Engineer: The surface this antibody Fv covers is a mostly helical face of DnaJ heat shock protein family (Hsp40) member C24, where hydrophobic side chains lie among charged ones.

The target sequence is: MAARAPRPDPYGALGAGPSAGAAELRRRYRRLVRTYHPDRQSADAPAEAVEECVRKFIEIDQAWKILGHEETKKEYDLLRLGS

The starting Fv is: VH: EVQLVESGGGLVQPGGSLRLSCAASGFSIKYYTMNWVRQAPGKGLEWVGEILAENYGYTTHYAESVKGRFTISRDDSKNSLYLQMNSLKTEDTAVYYCARSLAISDGGRYYNFGMSPWGQGTTVTVSS VL: DIVMTQTPLSLSVTPGQPASISCKSSQSLENPLGMTFLNWVLQKPGQSPQRLIYEVSTRDSGVPDRFSGSGSGTDFTLKISRVEAEDVGVYYCMQGLRLPTFGQGTKLEIK

Analyst: Every structure and binding effect here, however plausible, is computed rather than measured. Binder residues carry HC for heavy chain or LC for light chain, and unprefixed residues are the target's. Numbering is sequential along each chain.

Engineer: The first step combines HC L102Y in CDR-H3, LC Y54T in the framework and LC E55N in CDR-L2. What happens?

Analyst: It is predicted to be strongly deleterious, so the start remains the parent sequence, the best design so far. There, HC L102 rests against P38 and F57, LC Y54 lies against D39 and R40, and LC E55 forms salt bridges with R34 and R40. The variant has no reliable bound structure. Losing that packing and charge pairing is a plausible cause.

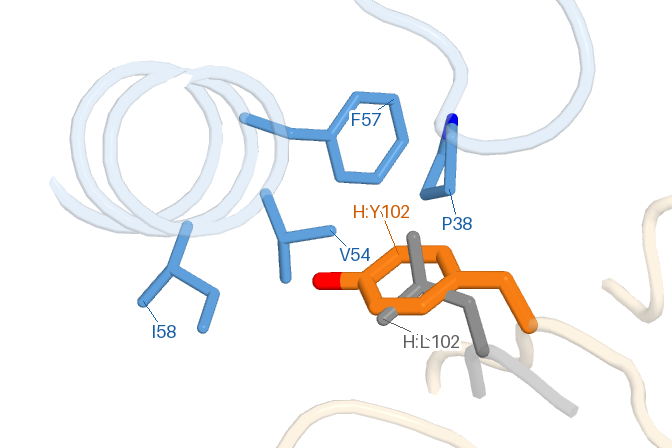
HC L102Y is shown with the old side chain gray, the new one orange, and target residues P38, V54, F57 and I58 blue. Dashes in these pictures mark polar contacts in a single prediction; a bond that most other predictions lack is treated as absent in the text.

Engineer: What about HC Y31W in CDR-H1 with LC L33A in CDR-L1?

Analyst: The pair is predicted to be beneficial and enters the parent sequence. Tryptophan keeps the tyrosine's packing along E51, V54, R55 and I58 and adds a hydrogen bond to E51. LC A33 gives up packing against R26 but retains Y29, W64 and the backbone hydrogen bond to R30. Either mutation could supply the gain.

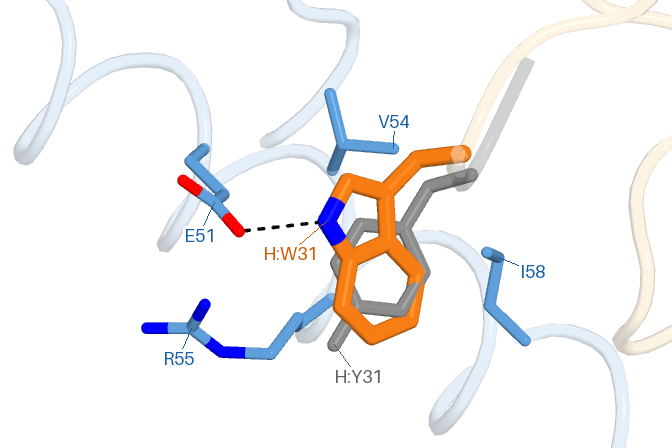
HC Y31W is shown beside target E51, V54, R55 and I58.

Engineer: And HC W31Y together with HC L102V?

Analyst: That is predicted to be deleterious and is dropped. HC Y31 loses the E51 hydrogen bond and contact with R55 and I58, while valine still reaches P38 and F57. Elsewhere, LC E55 loses its salt bridge to R40, so the cost may extend beyond the mutated sites.

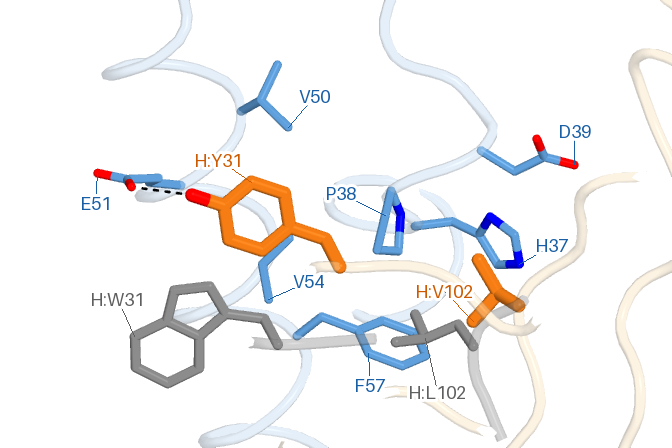
HC W31Y and HC L102V are shown with target P38, E51, V54 and F57.

Engineer: Suppose HC W31Y comes with its neighbor HC Y32V instead.

Analyst: This step is also predicted to be deleterious, and the parent sequence stands. HC Y31 touches only V54, and HC V32 has no stable contact where tyrosine meets P38 and V54. Valine is probably too short to span that gap.

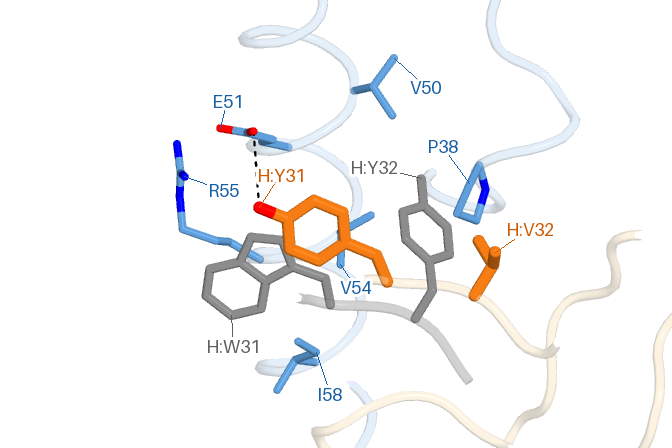
HC W31Y and HC Y32V are shown with target P38, E51, V54 and I58.

Engineer: How does HC W31Q fare with LC S61Y in CDR-L2?

Analyst: The combination is predicted to be deleterious, so neither stays. Glutamine keeps only V54 from the tryptophan's contacts, suggesting that this helix prefers a broad ring. LC Y61 settles against S42 and A43, where serine only grazes A43, but that apparently cannot compensate.

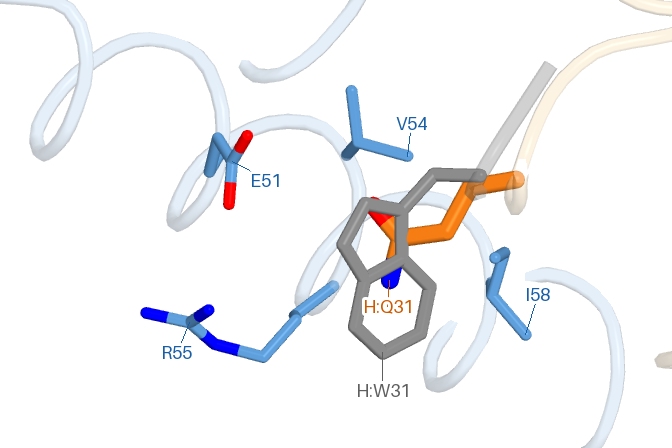
HC W31Q is shown beside target E51, V54, R55 and I58.

Engineer: Next come LC M35F in CDR-L1 and LC L97A in CDR-L3.

Analyst: They are predicted to be strongly beneficial, and both carry forward. Methionine touches R30 and V33, whereas phenylalanine also covers Y29 and R34. A flat ring plausibly suits this mix of hydrophobic groups and arginine stems. LC position 97 has no lasting target contact either way, though an indirect effect is possible.

CDR-H3 contacts change too. HC D106 leaves the like-charged D61 and hydrogen bonds to H69, HC S105 gains a backbone hydrogen bond to D61, and HC R109 loses its salt bridge there.

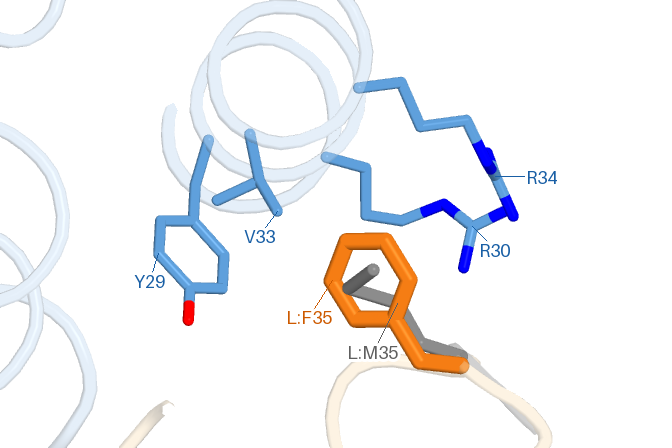
LC M35F is shown beside target Y29, R30, V33 and R34.

Engineer: What follows from HC R100K in CDR-H3 plus LC A33E?

Analyst: The step is predicted to be deleterious and is set aside. Lysine keeps the positive charge but loses arginine's salt bridge to D39, so reach and geometry may matter. LC E33 gains a hydrogen bond to W64 while losing alanine's backbone bond to R26.

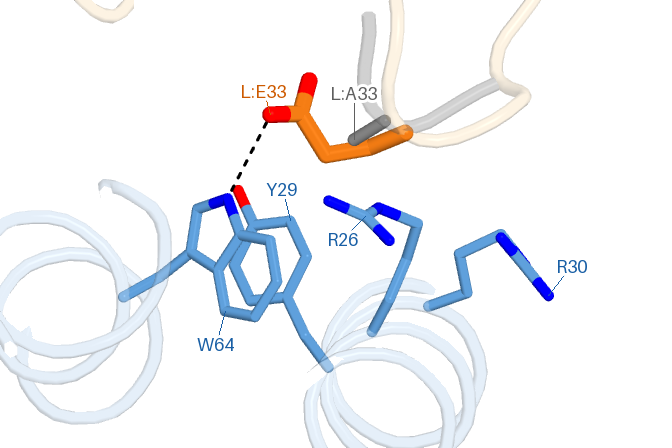
LC A33E is shown beside target R26, Y29, R30 and W64.

Engineer: And HC R100Y, HC L102I and LC A33Q together?

Analyst: They are predicted to be strongly deleterious, and none is kept. No dependable binding arrangement emerges, so the new contacts are unknown. Tyrosine cannot replace arginine's charge opposite D39, and isoleucine's different branching may disturb packing against H37, P38 and F57.

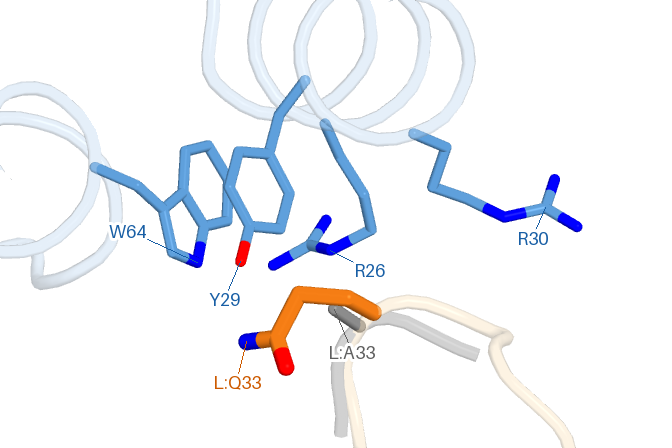
LC A33Q is shown beside target R26, Y29, R30 and W64.

Engineer: What about HC N55D in CDR-H2 with LC P32I in CDR-L1?

Analyst: This pair is predicted to be neutral, leaving the parent sequence unchanged. HC D55 turns glancing contacts into packing against I58 and a backbone hydrogen bond to Q62, while LC position 32 just brushes R26 either way. The added contacts bring no evident gain.

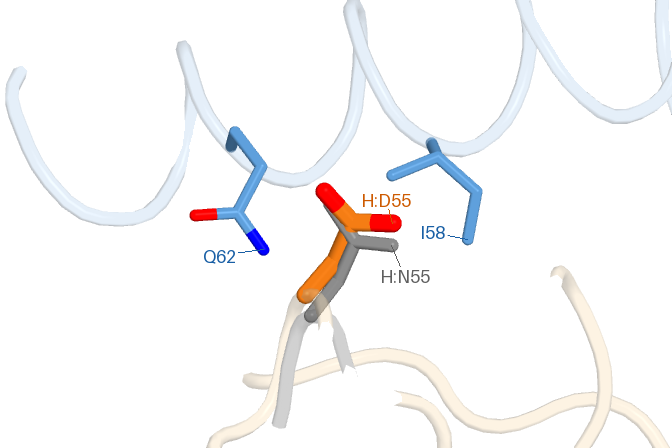
HC N55D is shown beside target I58 and Q62.

Engineer: How do HC L102K and LC A33W do?

Analyst: They are predicted to be strongly deleterious and are discarded. The Fv cannot be placed with confidence. Lysine brings a charge to leucine's largely nonpolar site, and tryptophan may crowd the close backbone approach to R26 and R30. Either could be responsible.

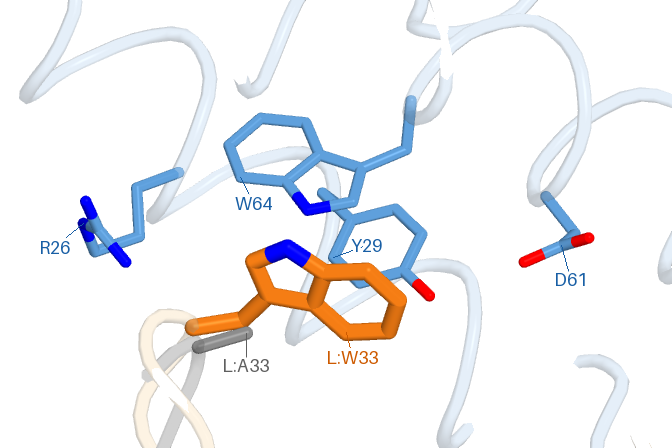
LC A33W is shown beside target R26, Y29, D61 and W64.

Engineer: Take HC S28D in CDR-H1 with HC S105T in CDR-H3.

Analyst: The effect is predicted to be neutral, and neither is adopted. HC S28 scarcely reaches E51, and aspartate puts a like charge near it with no apparent net cost. Threonine preserves serine's hydrogen bonds to D61, consistent with their shared hydroxyl.

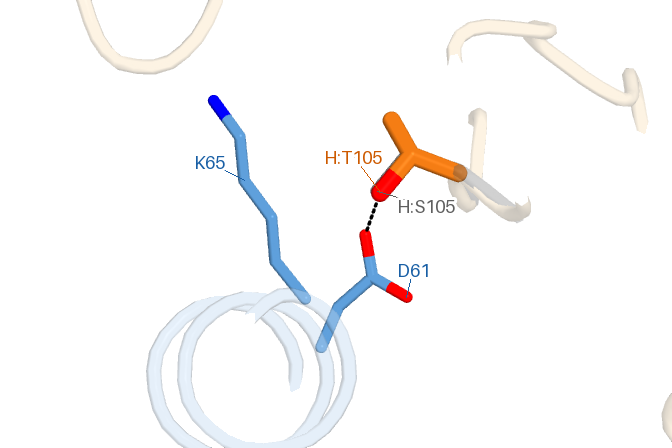
HC S105T is shown beside target D61 and K65.

Engineer: What if HC W31Y accompanies HC A103T and HC S105G in CDR-H3?

Analyst: That is predicted to be beneficial, and all three join the parent sequence. Here HC Y31 keeps the E51 hydrogen bond and adds I58 to its packing, so tryptophan appears dispensable. HC T103 skims F57, as alanine does, and also D61. Glycine loses the side-chain bond to D61 but keeps the backbone one. It may let the loop settle better, but these contacts do not clearly explain the gain.

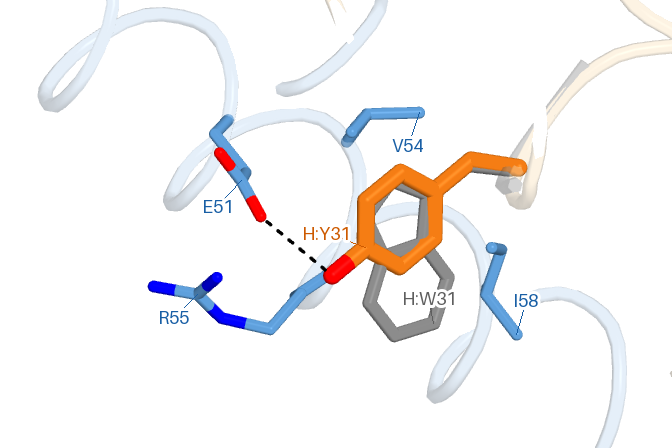
HC W31Y is shown beside target E51, V54, R55 and I58.

Engineer: And LC G34Q with LC F35W, both in CDR-L1?

Analyst: Together they are predicted to be neutral, so the parent sequence holds. Glutamine retains glycine's backbone bond to R30, and tryptophan covers the same residues as phenylalanine, while LC A33 loses its bond to R26. The larger ring seems tolerated.

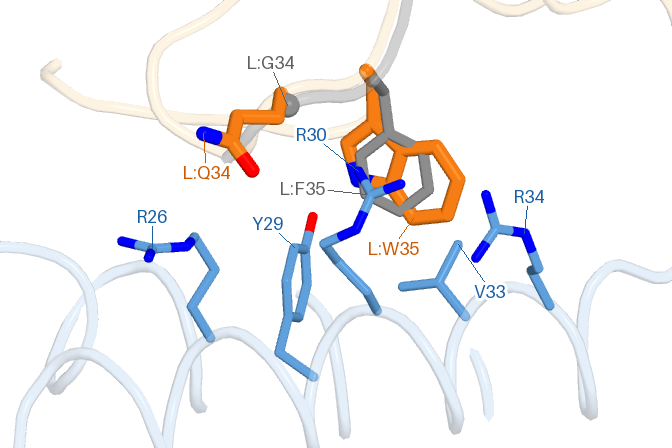
LC F35W and LC G34Q are shown with target R26, Y29, R30, V33 and R34.

Engineer: Suppose LC F35W comes with HC Y32E and, in CDR-L2, LC T58W.

Analyst: This set is predicted to be strongly deleterious and is not retained. HC E32 loses P38 and hardly reaches V54, while neighboring HC Y31 loses E51. LC W35 loses R34, although LC W58 meets R34, H37 and R40, where threonine only grazes R40. Putting a charge beside nonpolar P38 and V54 is a likely cost, though it is not isolated.

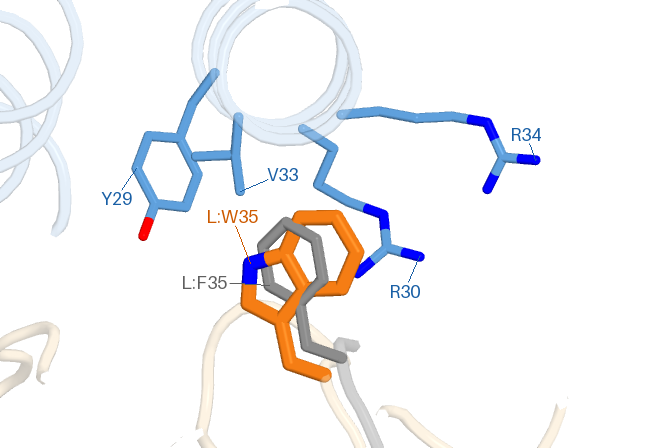
LC F35W is shown beside target Y29, R30, V33 and R34.

Engineer: What about HC R100D, HC I104Y and LC A33P?

Analyst: They are predicted to be strongly deleterious and are left behind. With no trustworthy complex, the reasons are inferences. Aspartate would face D39 with a like charge, tyrosine may not fit isoleucine's place against F57 and D61, and proline may distort the backbone that bonds to R26 and R30.

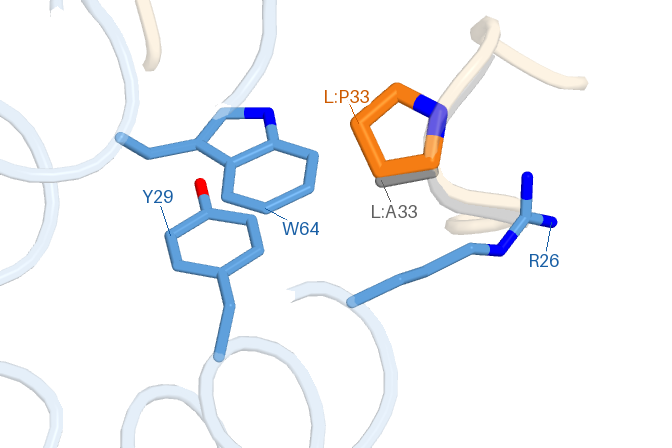
LC A33P is shown beside target R26, Y29 and W64.

Engineer: And HC N55D, HC L102Y and LC F35L?

Analyst: The step is predicted to be strongly deleterious, and the parent sequence is unchanged. HC D55 again engages I58 and Q62, and HC Y102 keeps leucine's partners while adding a hydrogen bond to D39. However, LC L35 loses Y29, CDR-L1 loses backbone bonds to R26 and R30, and HC Y32 loses P38. Those losses may outweigh the new bonds.

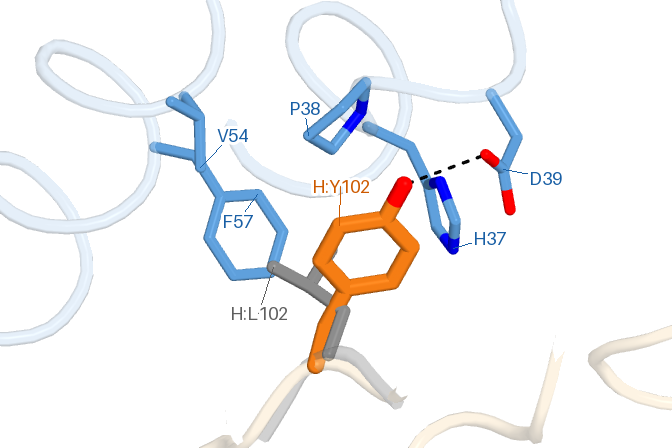
HC L102Y is shown beside target H37, P38, D39, V54 and F57.

Engineer: Which design ranks best overall?

Analyst: It is the one carrying HC A103T, HC S105G, LC L33A, LC M35F and LC L97A, with HC position 31 back at tyrosine. Relative to the start, this set is predicted to be strongly beneficial, and its interface is confidently modelled.

Its sequence is: VH: EVQLVESGGGLVQPGGSLRLSCAASGFSIKYYTMNWVRQAPGKGLEWVGEILAENYGYTTHYAESVKGRFTISRDDSKNSLYLQMNSLKTEDTAVYYCARSLTIGDGGRYYNFGMSPWGQGTTVTVSS VL: DIVMTQTPLSLSVTPGQPASISCKSSQSLENPAGFTFLNWVLQKPGQSPQRLIYEVSTRDSGVPDRFSGSGSGTDFTLKISRVEAEDVGVYYCMQGARLPTFGQGTKLEIK

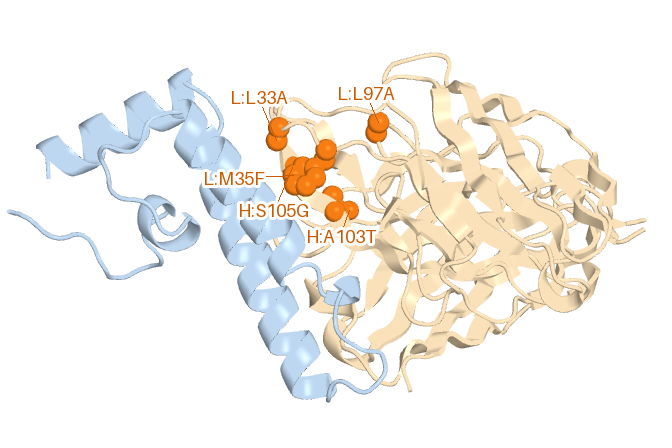
The whole final complex is shown with the target pale blue, the binder pale orange and side chains that differ from the start as orange spheres.

Engineer: So what does this target want from a binder?

Analyst: The mutations come in groups, so individual preferences are inferred. At the center, the predictions favor leucine at HC 102 against H37, P38 and F57, isoleucine at HC 104 beside F57, and arginine at HC 100 paired with D39. They also favor keeping LC Y54 against D39 and the acidic LC E55 opposite R34.

On the flanking helices, they favor aromatic rings: tyrosine or tryptophan at HC 31 along E51 to I58, tyrosine at HC 32 over P38 and V54, and phenylalanine at LC 35 across Y29 to R34, with tryptophan tolerated. Small residues suffice at LC 33 and HC 105, where the backbone supplies hydrogen bonds.

The predictions disfavor replacing HC R100 or HC L102, even conservatively, removing those rings, or putting a bulky residue or proline at LC 33. An extra contact is unlikely to help if it costs the packing and backbone bonds already in place.